# Recognizing an N-terminal segment and its neighboring strands

A binder at this site on an Fe-S oxidoreductase from Microbacteriaceae faces mixed chemistry. The target's N-terminal segment presents greasy side chains alongside polar backbone groups, while the neighboring strands display tryptophans, threonines, an arginine and a glutamate. An antibody Fv must cover the nonpolar surfaces without depriving the polar groups of partners. All structures and binding effects described here are computed, and none has been tested by experiment.

Target sequence: MQLGTRWPFGAEPPVSVPASIRPAIADIEAGRADGAGRAWTLTWLEGRPIAELDDGTVVRESIVDLDGGDEDW

Starting Fv: VH: QVQLVQSGAEVKKPGASVKVSCKASGYTFTTYFMNWVRQATGQGLEWMGWIYPSLGLTGYAQKFQGRVTMTRNTSISTAYMELSSLRSEDTAVYYCARLYGPFDDDDDEYWGQGTTVTVSS VL: QSVLTQPPSVSAAPGQKVTISCSGSSSKFEKLGVSWYQQLPGTAPKLLIYDNNKRSSGIPDRFSGSKSGTSATLGITGLQTGDEADYYCGTSDFSLDPTVVFGGGTKLTVL

Folding the sequences together gives this model.
Amino acid sequence: MQLGTRWPFGAEPPVSVPASIRPAIADIEAGRADGAGRAWTLTWLEGRPIAELDDGTVVRESIVDLDGGDEDW
Amino acid sequence: QVQLVQSGAEVKKPGASVKVSCKASGYTFTTYFMNWVRQATGQGLEWMGWIYPSLGLTGYAQKFQGRVTMTRNTSISTAYMELSSLRSEDTAVYYCARLYGPFDDDDDEYWGQGTTVTVSS
Amino acid sequence: QSVLTQPPSVSAAPGQKVTISCSGSSSKFEKLGVSWYQQLPGTAPKLLIYDNNKRSSGIPDRFSGSKSGTSATLGITGLQTGDEADYYCGTSDFSLDPTVVFGGGTKLTVL
Repeated sequence: MQLGTRWPFGAEPPVSVPASIRPAIADIEAGRADGAGRAWTLTWLEGRPIAELDDGTVVRESIVDLDGGDEDW
Repeated sequence: QVQLVQSGAEVKKPGASVKVSCKASGYTFTTYFMNWVRQATGQGLEWMGWIYPSLGLTGYAQKFQGRVTMTRNTSISTAYMELSSLRSEDTAVYYCARLYGPFDDDDDEYWGQGTTVTVSS
Repeated sequence: QSVLTQPPSVSAAPGQKVTISCSGSSSKFEKLGVSWYQQLPGTAPKLLIYDNNKRSSGIPDRFSGSKSGTSATLGITGLQTGDEADYYCGTSDFSLDPTVVFGGGTKLTVL
């Protein structure tokens, strides 16, 4: 049963993690010096994938596909 | 050790609401989904929905959409399931469950003891 | 949409083998992981098998799982009277509308 998939910071996301969110995960990992011991959790908001890191960081799918907007986050 | 302890049995009349609690211990409550599953006497298991406690995000089975609300209080590691507009068909044992996840060192699931809800006139 | 079909009952004598089938109505079932649960009378379900063929911790190897196409199978060898229970298959669909689906259950009688 794979509802609520979790995986370690820095590891390749499991195949169940949608490709549409993987760039955002990679960007966070590239910009962060210390993520050891933390894990991502896949969840959903209004049918769209969201990943939360144990420190409270939340990432979403690519902005171009979701809302056509930008925004400084 | 992981435990899920549910509130006690409820007797309700048709049209009322019931709110079942599930107190978790032995793990980090906020990082794992909590599921609710019910079972009428002599019937199969029926999944009702999930809550992700960290963000309070939910997903409900279509059958219960509009009648079920799942909430949590992270400060006391407790999940809640409320079912409104009760009917006799809602008479069942209601379970909370932390279903299997791929990063658990423990390849098991954890189920509450069940809460019997009886809906009768 | 997704429906999991199980036989309502199966029976066999102590020491024998039994299989319980679980058939998915959707082609999506072919790519989903199947779990199997044992429910003894008056208790919550207990996970036996996950990801089609992996045994949960503490489950003896006389319980086995397999999956081919749209059909999954729970096998129980060396049947014991304590195996008399209801058995459920289940799967999760993690599309845009994540859901959990259980089969209707199979009552195993050990005669």

Residues are numbered sequentially along each chain, not by an antibody convention. Each design is made from, and compared with, the best design so far.

## The surface around target W44 and R6

The first design combines heavy-chain Y32→W, F33→Y and L55→N with light-chain S92→I. On the target, the original tyrosine touches R6, the phenylalanine covers L3, G4, T43 and W44, and the leucine meets E52. The serine contacts target M1 and hydrogen-bonds to the backbone of Q2. The result is a large predicted loss, with no reliable bound arrangement. Crowding or loss of the serine hydroxyl could contribute, but no single substitution can be blamed.

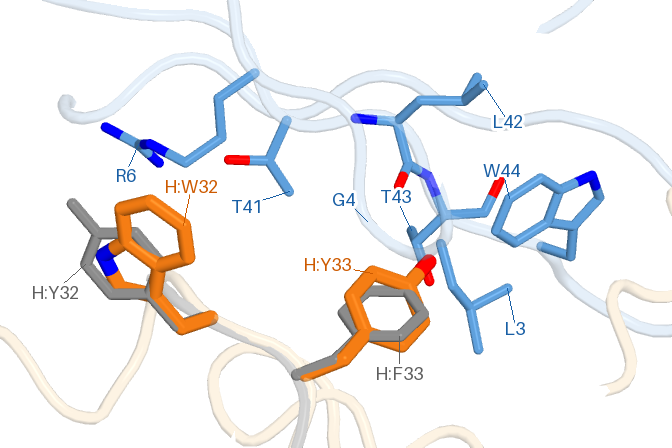
Heavy-chain F33→Y and Y32→W are overlaid on the earlier pose near target L3, R6, T43 and W44, with old side chains gray, new ones orange and target residues blue. These views use one predicted model apiece and draw its polar contacts as dashes; the text follows the consensus of the predictions, so the two can differ.

Light-chain P98→M replaces a proline that rests against target W44. Predicted affinity is much lower, and the complex cannot be modeled with confidence. Proline probably supplies both a compact surface for the indole and a backbone constraint that flexible methionine lacks.

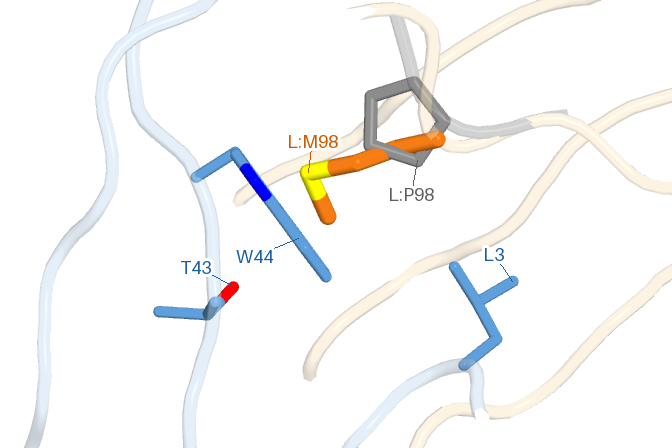
Light-chain P98→M is overlaid on the earlier pose beside target L3, T43 and W44.

Heavy-chain G101→Y adds a side chain where glycine makes no persistent contact. This is expected to help, and it becomes the best design so far. The tyrosine lies against target L3, G4 and R6. Next to it, heavy-chain Y100 gains backbone-to-backbone hydrogen bonds with target M1 and L3, while heavy-chain L55 reaches target V58. The ring plausibly fills unused space and steadies CDR-H3 alongside the N-terminal segment.

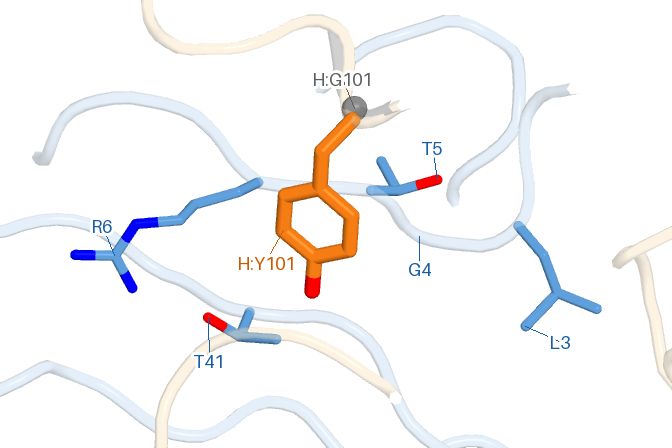
Heavy-chain G101→Y is shown with target L3, G4, T5, R6 and T41.

The next design pairs heavy-chain F103→E with light-chain S35→K. The phenylalanine covers target R6, W7, P8 and A39, and the serine touches target M1 and hydrogen-bonds to its backbone. Predicted binding is sharply reduced, leaving no trustworthy pose. Glutamate may be a poor replacement for a broad nonpolar face, even near an arginine, and lysine may fit badly beside the target's N-terminus.

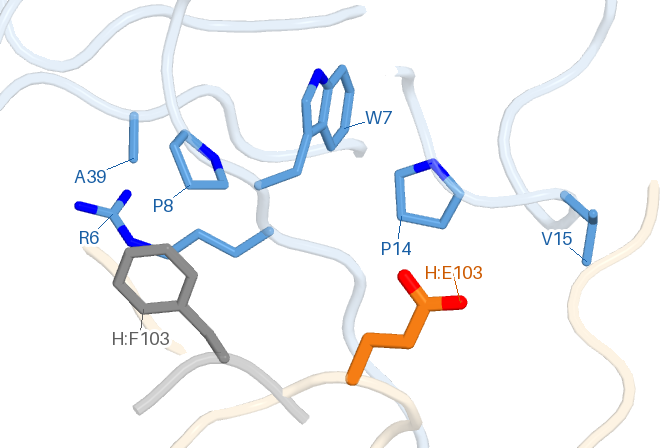
Heavy-chain F103→E is superimposed on the earlier pose near target R6, W7, P8 and A39.

Heavy-chain F103→L changes the same phenylalanine, now together with light-chain P98→W at the contact with target W44. The pair is predicted to be severely damaging, and the binding geometry becomes uncertain. Since replacing this proline alone was already very costly in the model, the result cannot show whether leucine could stand in for the ring.

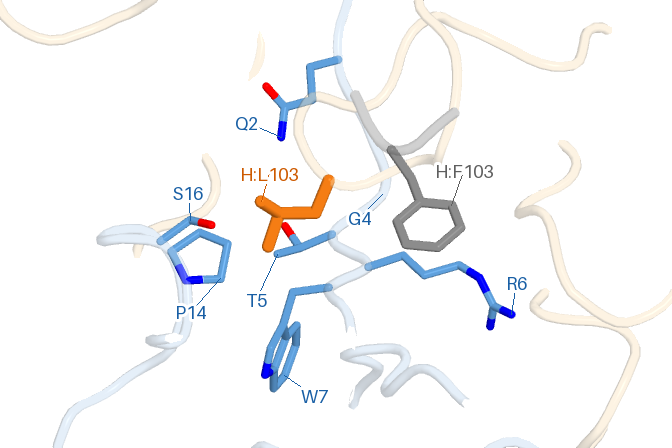
Heavy-chain F103→L is placed on the earlier pose near target T5, R6, W7 and P14.

## The CDR3 loops around the target's N-terminus

Heavy-chain Y100→W and E109→V alter two partners of target M1. The tyrosine touches target M1 and Q2 and pairs its backbone with M1 and L3, while the glutamate hydrogen-bonds to the M1 backbone. Predicted affinity is lower. Tryptophan retains only the contact with target Q2, and valine makes no lasting contact. The vanished hydrogen bonds are a likely cause, though the two substitutions cannot be separated.

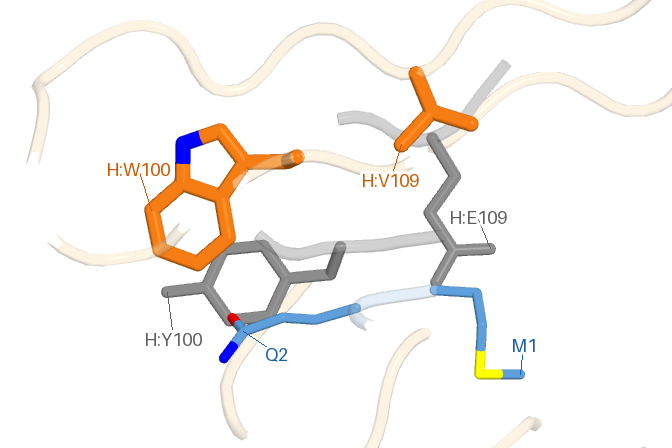
Heavy-chain Y100→W and E109→V are shown beside target M1 and Q2.

Light-chain T91→Y, S92→H, F94→Y and L96→Y remodel CDR-L3. Beforehand, the threonine grazes target M1, the serine holds M1 and Q2, the phenylalanine meets Q2, S16 and W44, and the leucine brushes W44 and G47. A large predicted loss follows, without a dependable model of the complex. So many bulky rings may be more than this loop can accommodate.

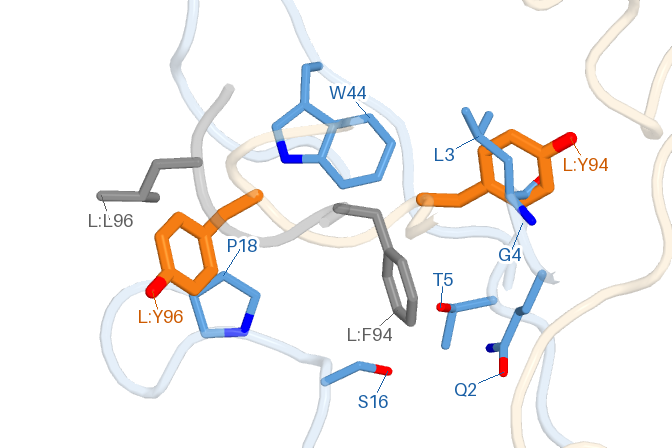
Light-chain F94→Y and L96→Y are overlaid on the earlier pose near target Q2, S16, P18 and W44.

Heavy-chain L99→I moves a branch point in a side chain that touches target L3. The substitution is expected to hurt. Isoleucine contacts target M1 instead, and target L3 also loses its backbone bond to heavy-chain Y100 and its contact with heavy-chain Y101. Branching nearer the backbone seemingly shifts the loop, so equal size does not guarantee equal fit.

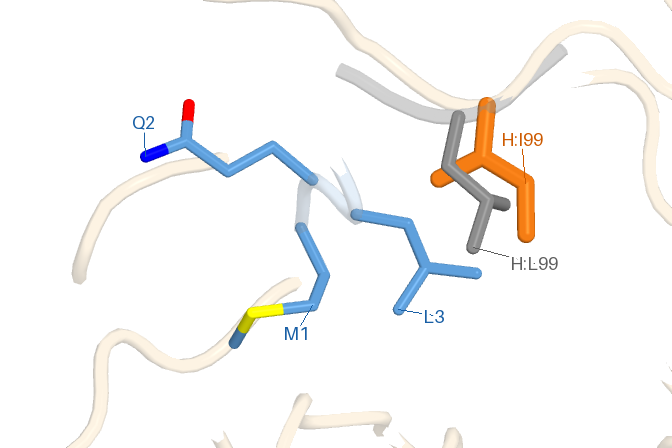
Heavy-chain L99→I is shown with target M1, Q2 and L3.

Another design joins heavy-chain Y52→F and Y101→R to light-chain S92→G and F94→A. The first tyrosine touches target T41, T43 and E52, hydrogen-bonding to E52, and the second covers target L3, G4 and R6. The light-chain pair contacts target M1, Q2, S16 and W44. Predicted binding is greatly reduced. Phenylalanine cannot make the hydrogen bond, arginine brings positive charge close to target R6, and the shortened light-chain residues lose nearly all contact. Heavy-chain Y100 also loses its backbone pairing. Repulsion and missing hydrogen bonds probably add together.

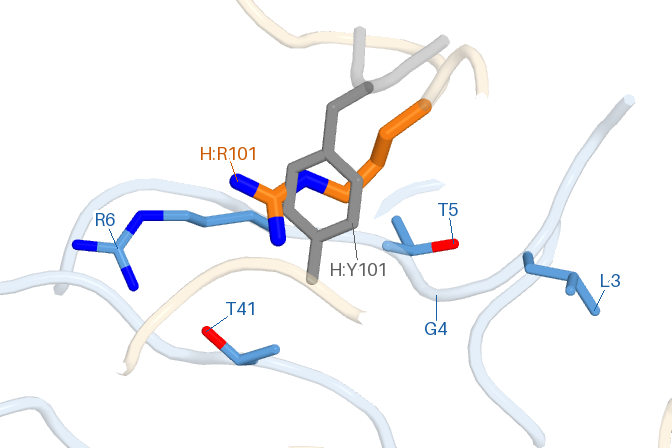
Heavy-chain Y101→R is shown with target L3, G4, T5, R6 and T41.

Light-chain L96→P and V100→A replace a leucine that skims target W44 and G47 and a valine that touches target M1. Together they are predicted to be advantageous, and both are carried forward. The proline's backbone hydrogen-bonds to target W44, and alanine keeps the M1 contact. Target L3 now meets heavy-chain W47 and light-chain F94, although it leaves heavy-chain Y101. A stiffer loop and a little more room may let the N-terminal segment settle between the chains.

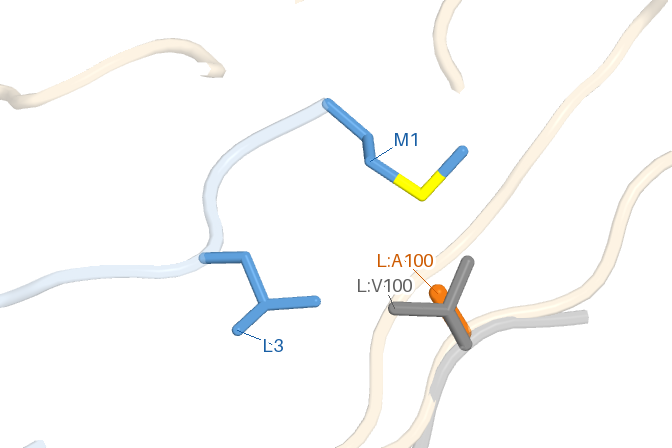
Light-chain V100→A is shown beside target M1 and L3.

## From target E52 across to S16

Heavy-chain N35→W, Y52→K and P102→T come with light-chain S35→M. On the target, the asparagine touches L3, the tyrosine contacts T41 and T43 and hydrogen-bonds to E52, the proline meets Q2, and the serine bonds to the M1 backbone. Predicted affinity is far lower. This is despite a salt bridge from lysine to target E52 and a hydrogen bond from threonine to target Q2. Lysine gives up target T43, methionine loses the backbone bond, and tryptophan may crowd target L3. These costs apparently outweigh the new polar contacts.

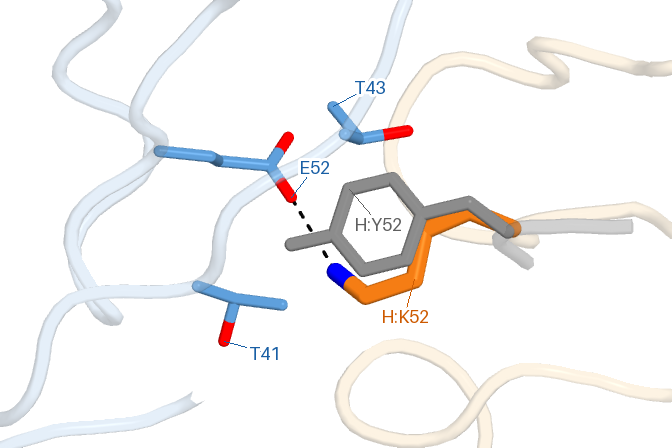
Heavy-chain Y52→K is shown with target T41, T43 and E52.

Heavy-chain T31→I, P102→D and D107→S are combined with light-chain F94→P. The threonine touches target R6, the old proline touches target Q2, the old aspartate has no stable contact, and the phenylalanine covers target Q2, L3 and W44. Predicted binding is improved, making this the best design so far. Isoleucine stays against target R6, the new aspartate only grazes Q2, and the new serine remains out of contact. The light-chain proline meets target S16, whose backbone gains a hydrogen bond from light-chain S95. A reshaped CDR-L3 may offset losses elsewhere, including the bond between heavy-chain Y100 and target L3, but the credit belongs to the group.

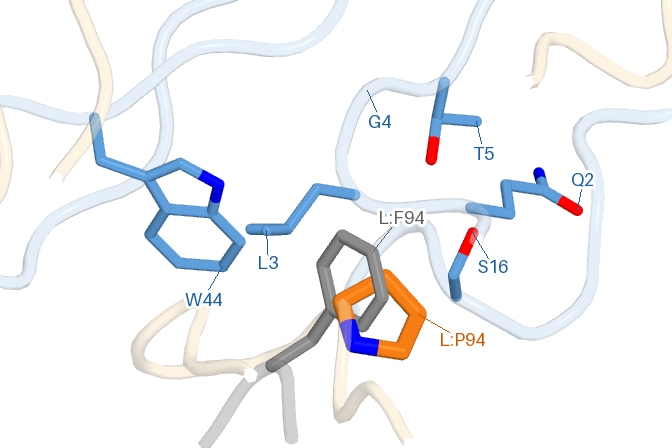
Light-chain F94→P is shown near target Q2, L3, S16 and W44.

## Target L3 and its surroundings

Heavy-chain L99→F, Y101→F, D102→S and F103→R all fall within CDR-H3. The leucine lightly touches target M1 and L3, the tyrosine meets G4 and R6, the aspartate brushes Q2, and the original phenylalanine covers R6, W7, P8 and A39. The outcome is a predicted loss. The new rings contact target M1 and L3 from position 99 and G4, T5, R6 and T41 from position 101, while serine still brushes Q2. Arginine, however, abandons the phenylalanine's patch for target P14, which may cost more than the added contacts return.

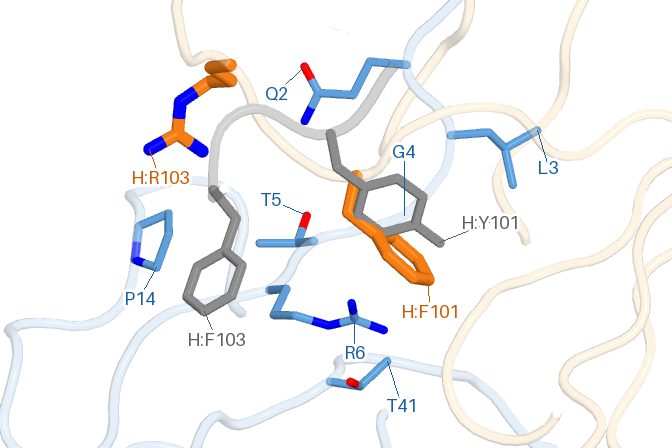
Heavy-chain Y101→F and F103→R are shown near target G4, T5, R6, P14 and T41.

Heavy-chain N35→D puts a carboxylate in place of an amide that just reaches target L3. Predicted binding is essentially unchanged, and the substitution is not kept. Aspartate makes the same marginal contact, and light-chain P94 now also touches target L3. Similar shape and a minor role in the interface probably explain the tolerance.

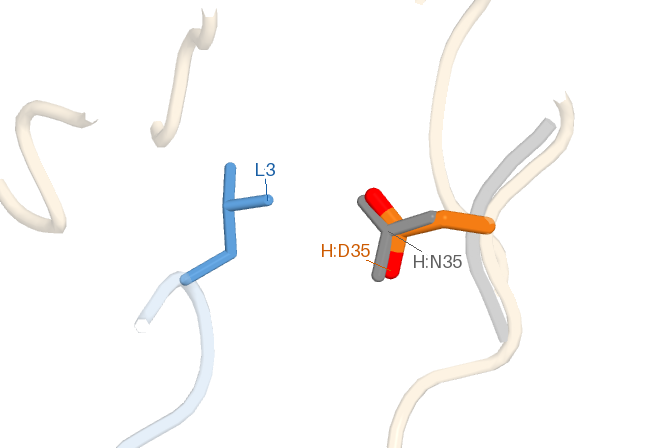
Heavy-chain N35→D is shown beside target L3.

Heavy-chain L99→F and light-chain G90→L enlarge two residues in glancing contact with target M1, the former also with L3. This is expected to hurt. Phenylalanine merely skims target Q2, and the new leucine finds no steady partner. Target M1 loses its hydrogen bonds to heavy-chain Y100 and E109 and its contact with light-chain S35, suggesting that the added bulk displaces the N-terminus.

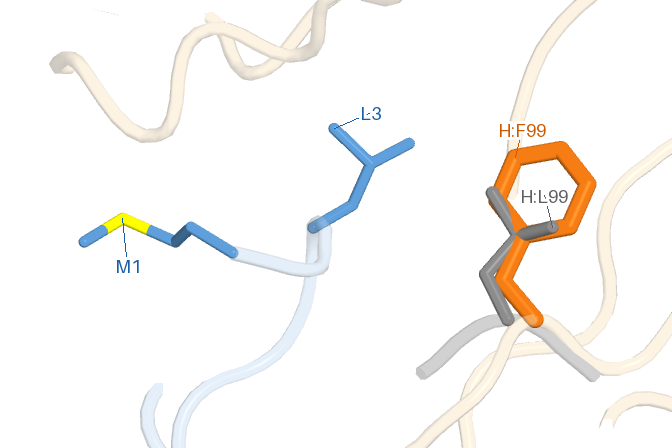
Heavy-chain L99→F is shown with target M1 and L3.

## CDR-H2 against the target's strands

Heavy-chain L55→I and L57→I change leucines that lie against target E52 and V58, and against target L45, respectively. The pair is predicted to be highly damaging. The isoleucines keep the E52 and L45 contacts but lose V58. Heavy-chain W50 also leaves target W44, and light-chain S95 releases target S16. Altered branching may shift the whole Fv, since the local contacts alone hardly explain so large an effect.

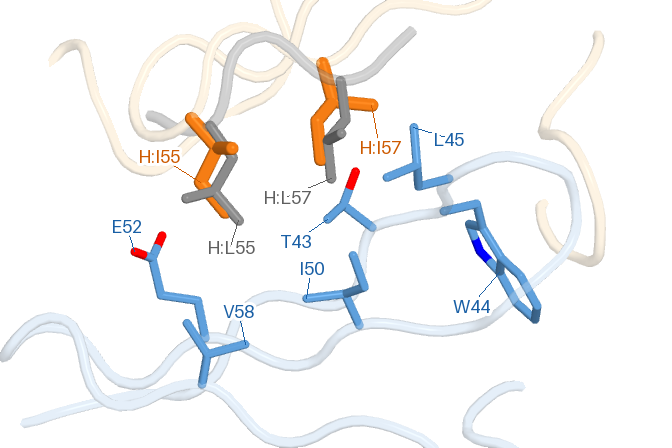
Heavy-chain L55→I and L57→I are shown near target W44, L45, E52 and V58.

## The interface as a whole

The best design overall carries heavy-chain T31→I, G101→Y, P102→D and D107→S with light-chain F94→P, L96→P and V100→A. Its interface is modeled with confidence, and it shows a large predicted gain over the start.

Final Fv: VH: QVQLVQSGAEVKKPGASVKVSCKASGYTFTIYFMNWVRQATGQGLEWMGWIYPSLGLTGYAQKFQGRVTMTRNTSISTAYMELSSLRSEDTAVYYCARLYYDFDDDSDEYWGQGTTVTVSS VL: QSVLTQPPSVSAAPGQKVTISCSGSSSKFEKLGVSWYQQLPGTAPKLLIYDNNKRSSGIPDRFSGSKSGTSATLGITGLQTGDEADYYCGTSDPSPDPTAVFGGGTKLTVL

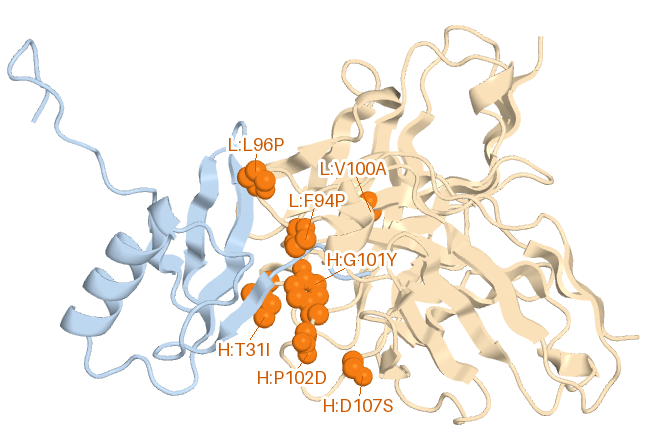
The final complex is shown with the target pale blue, the binder pale orange and side chains that differ from the start as orange spheres.

The predictions favor enclosing target M1 and L3 while satisfying the N-terminal backbone. Hydrogen bonds come from the backbone of heavy-chain Y100 and from heavy-chain E109, light-chain Y37 and light-chain S92. Leucine suits heavy-chain position 99, and alanine suffices at light-chain position 100.

Around target R6, they favor aromatic rings at heavy-chain positions 101 and 103, with tyrosine at 101 the only gain traced to a single substitution. Near target W44 and S16, they favor a compact, proline-rich CDR-L3 that retains light-chain P98. Toward target E52 and L45, the preferred arrangement keeps the hydroxyls of heavy-chain Y52 and S54 and the leucines at heavy-chain positions 55 and 57.

The same predictions argue against crowding the N-terminus, exchanging contact aromatics for charged residues, and treating isoleucine as interchangeable with leucine. Much of this evidence comes from grouped substitutions, so it speaks more firmly about regions than about individual residues.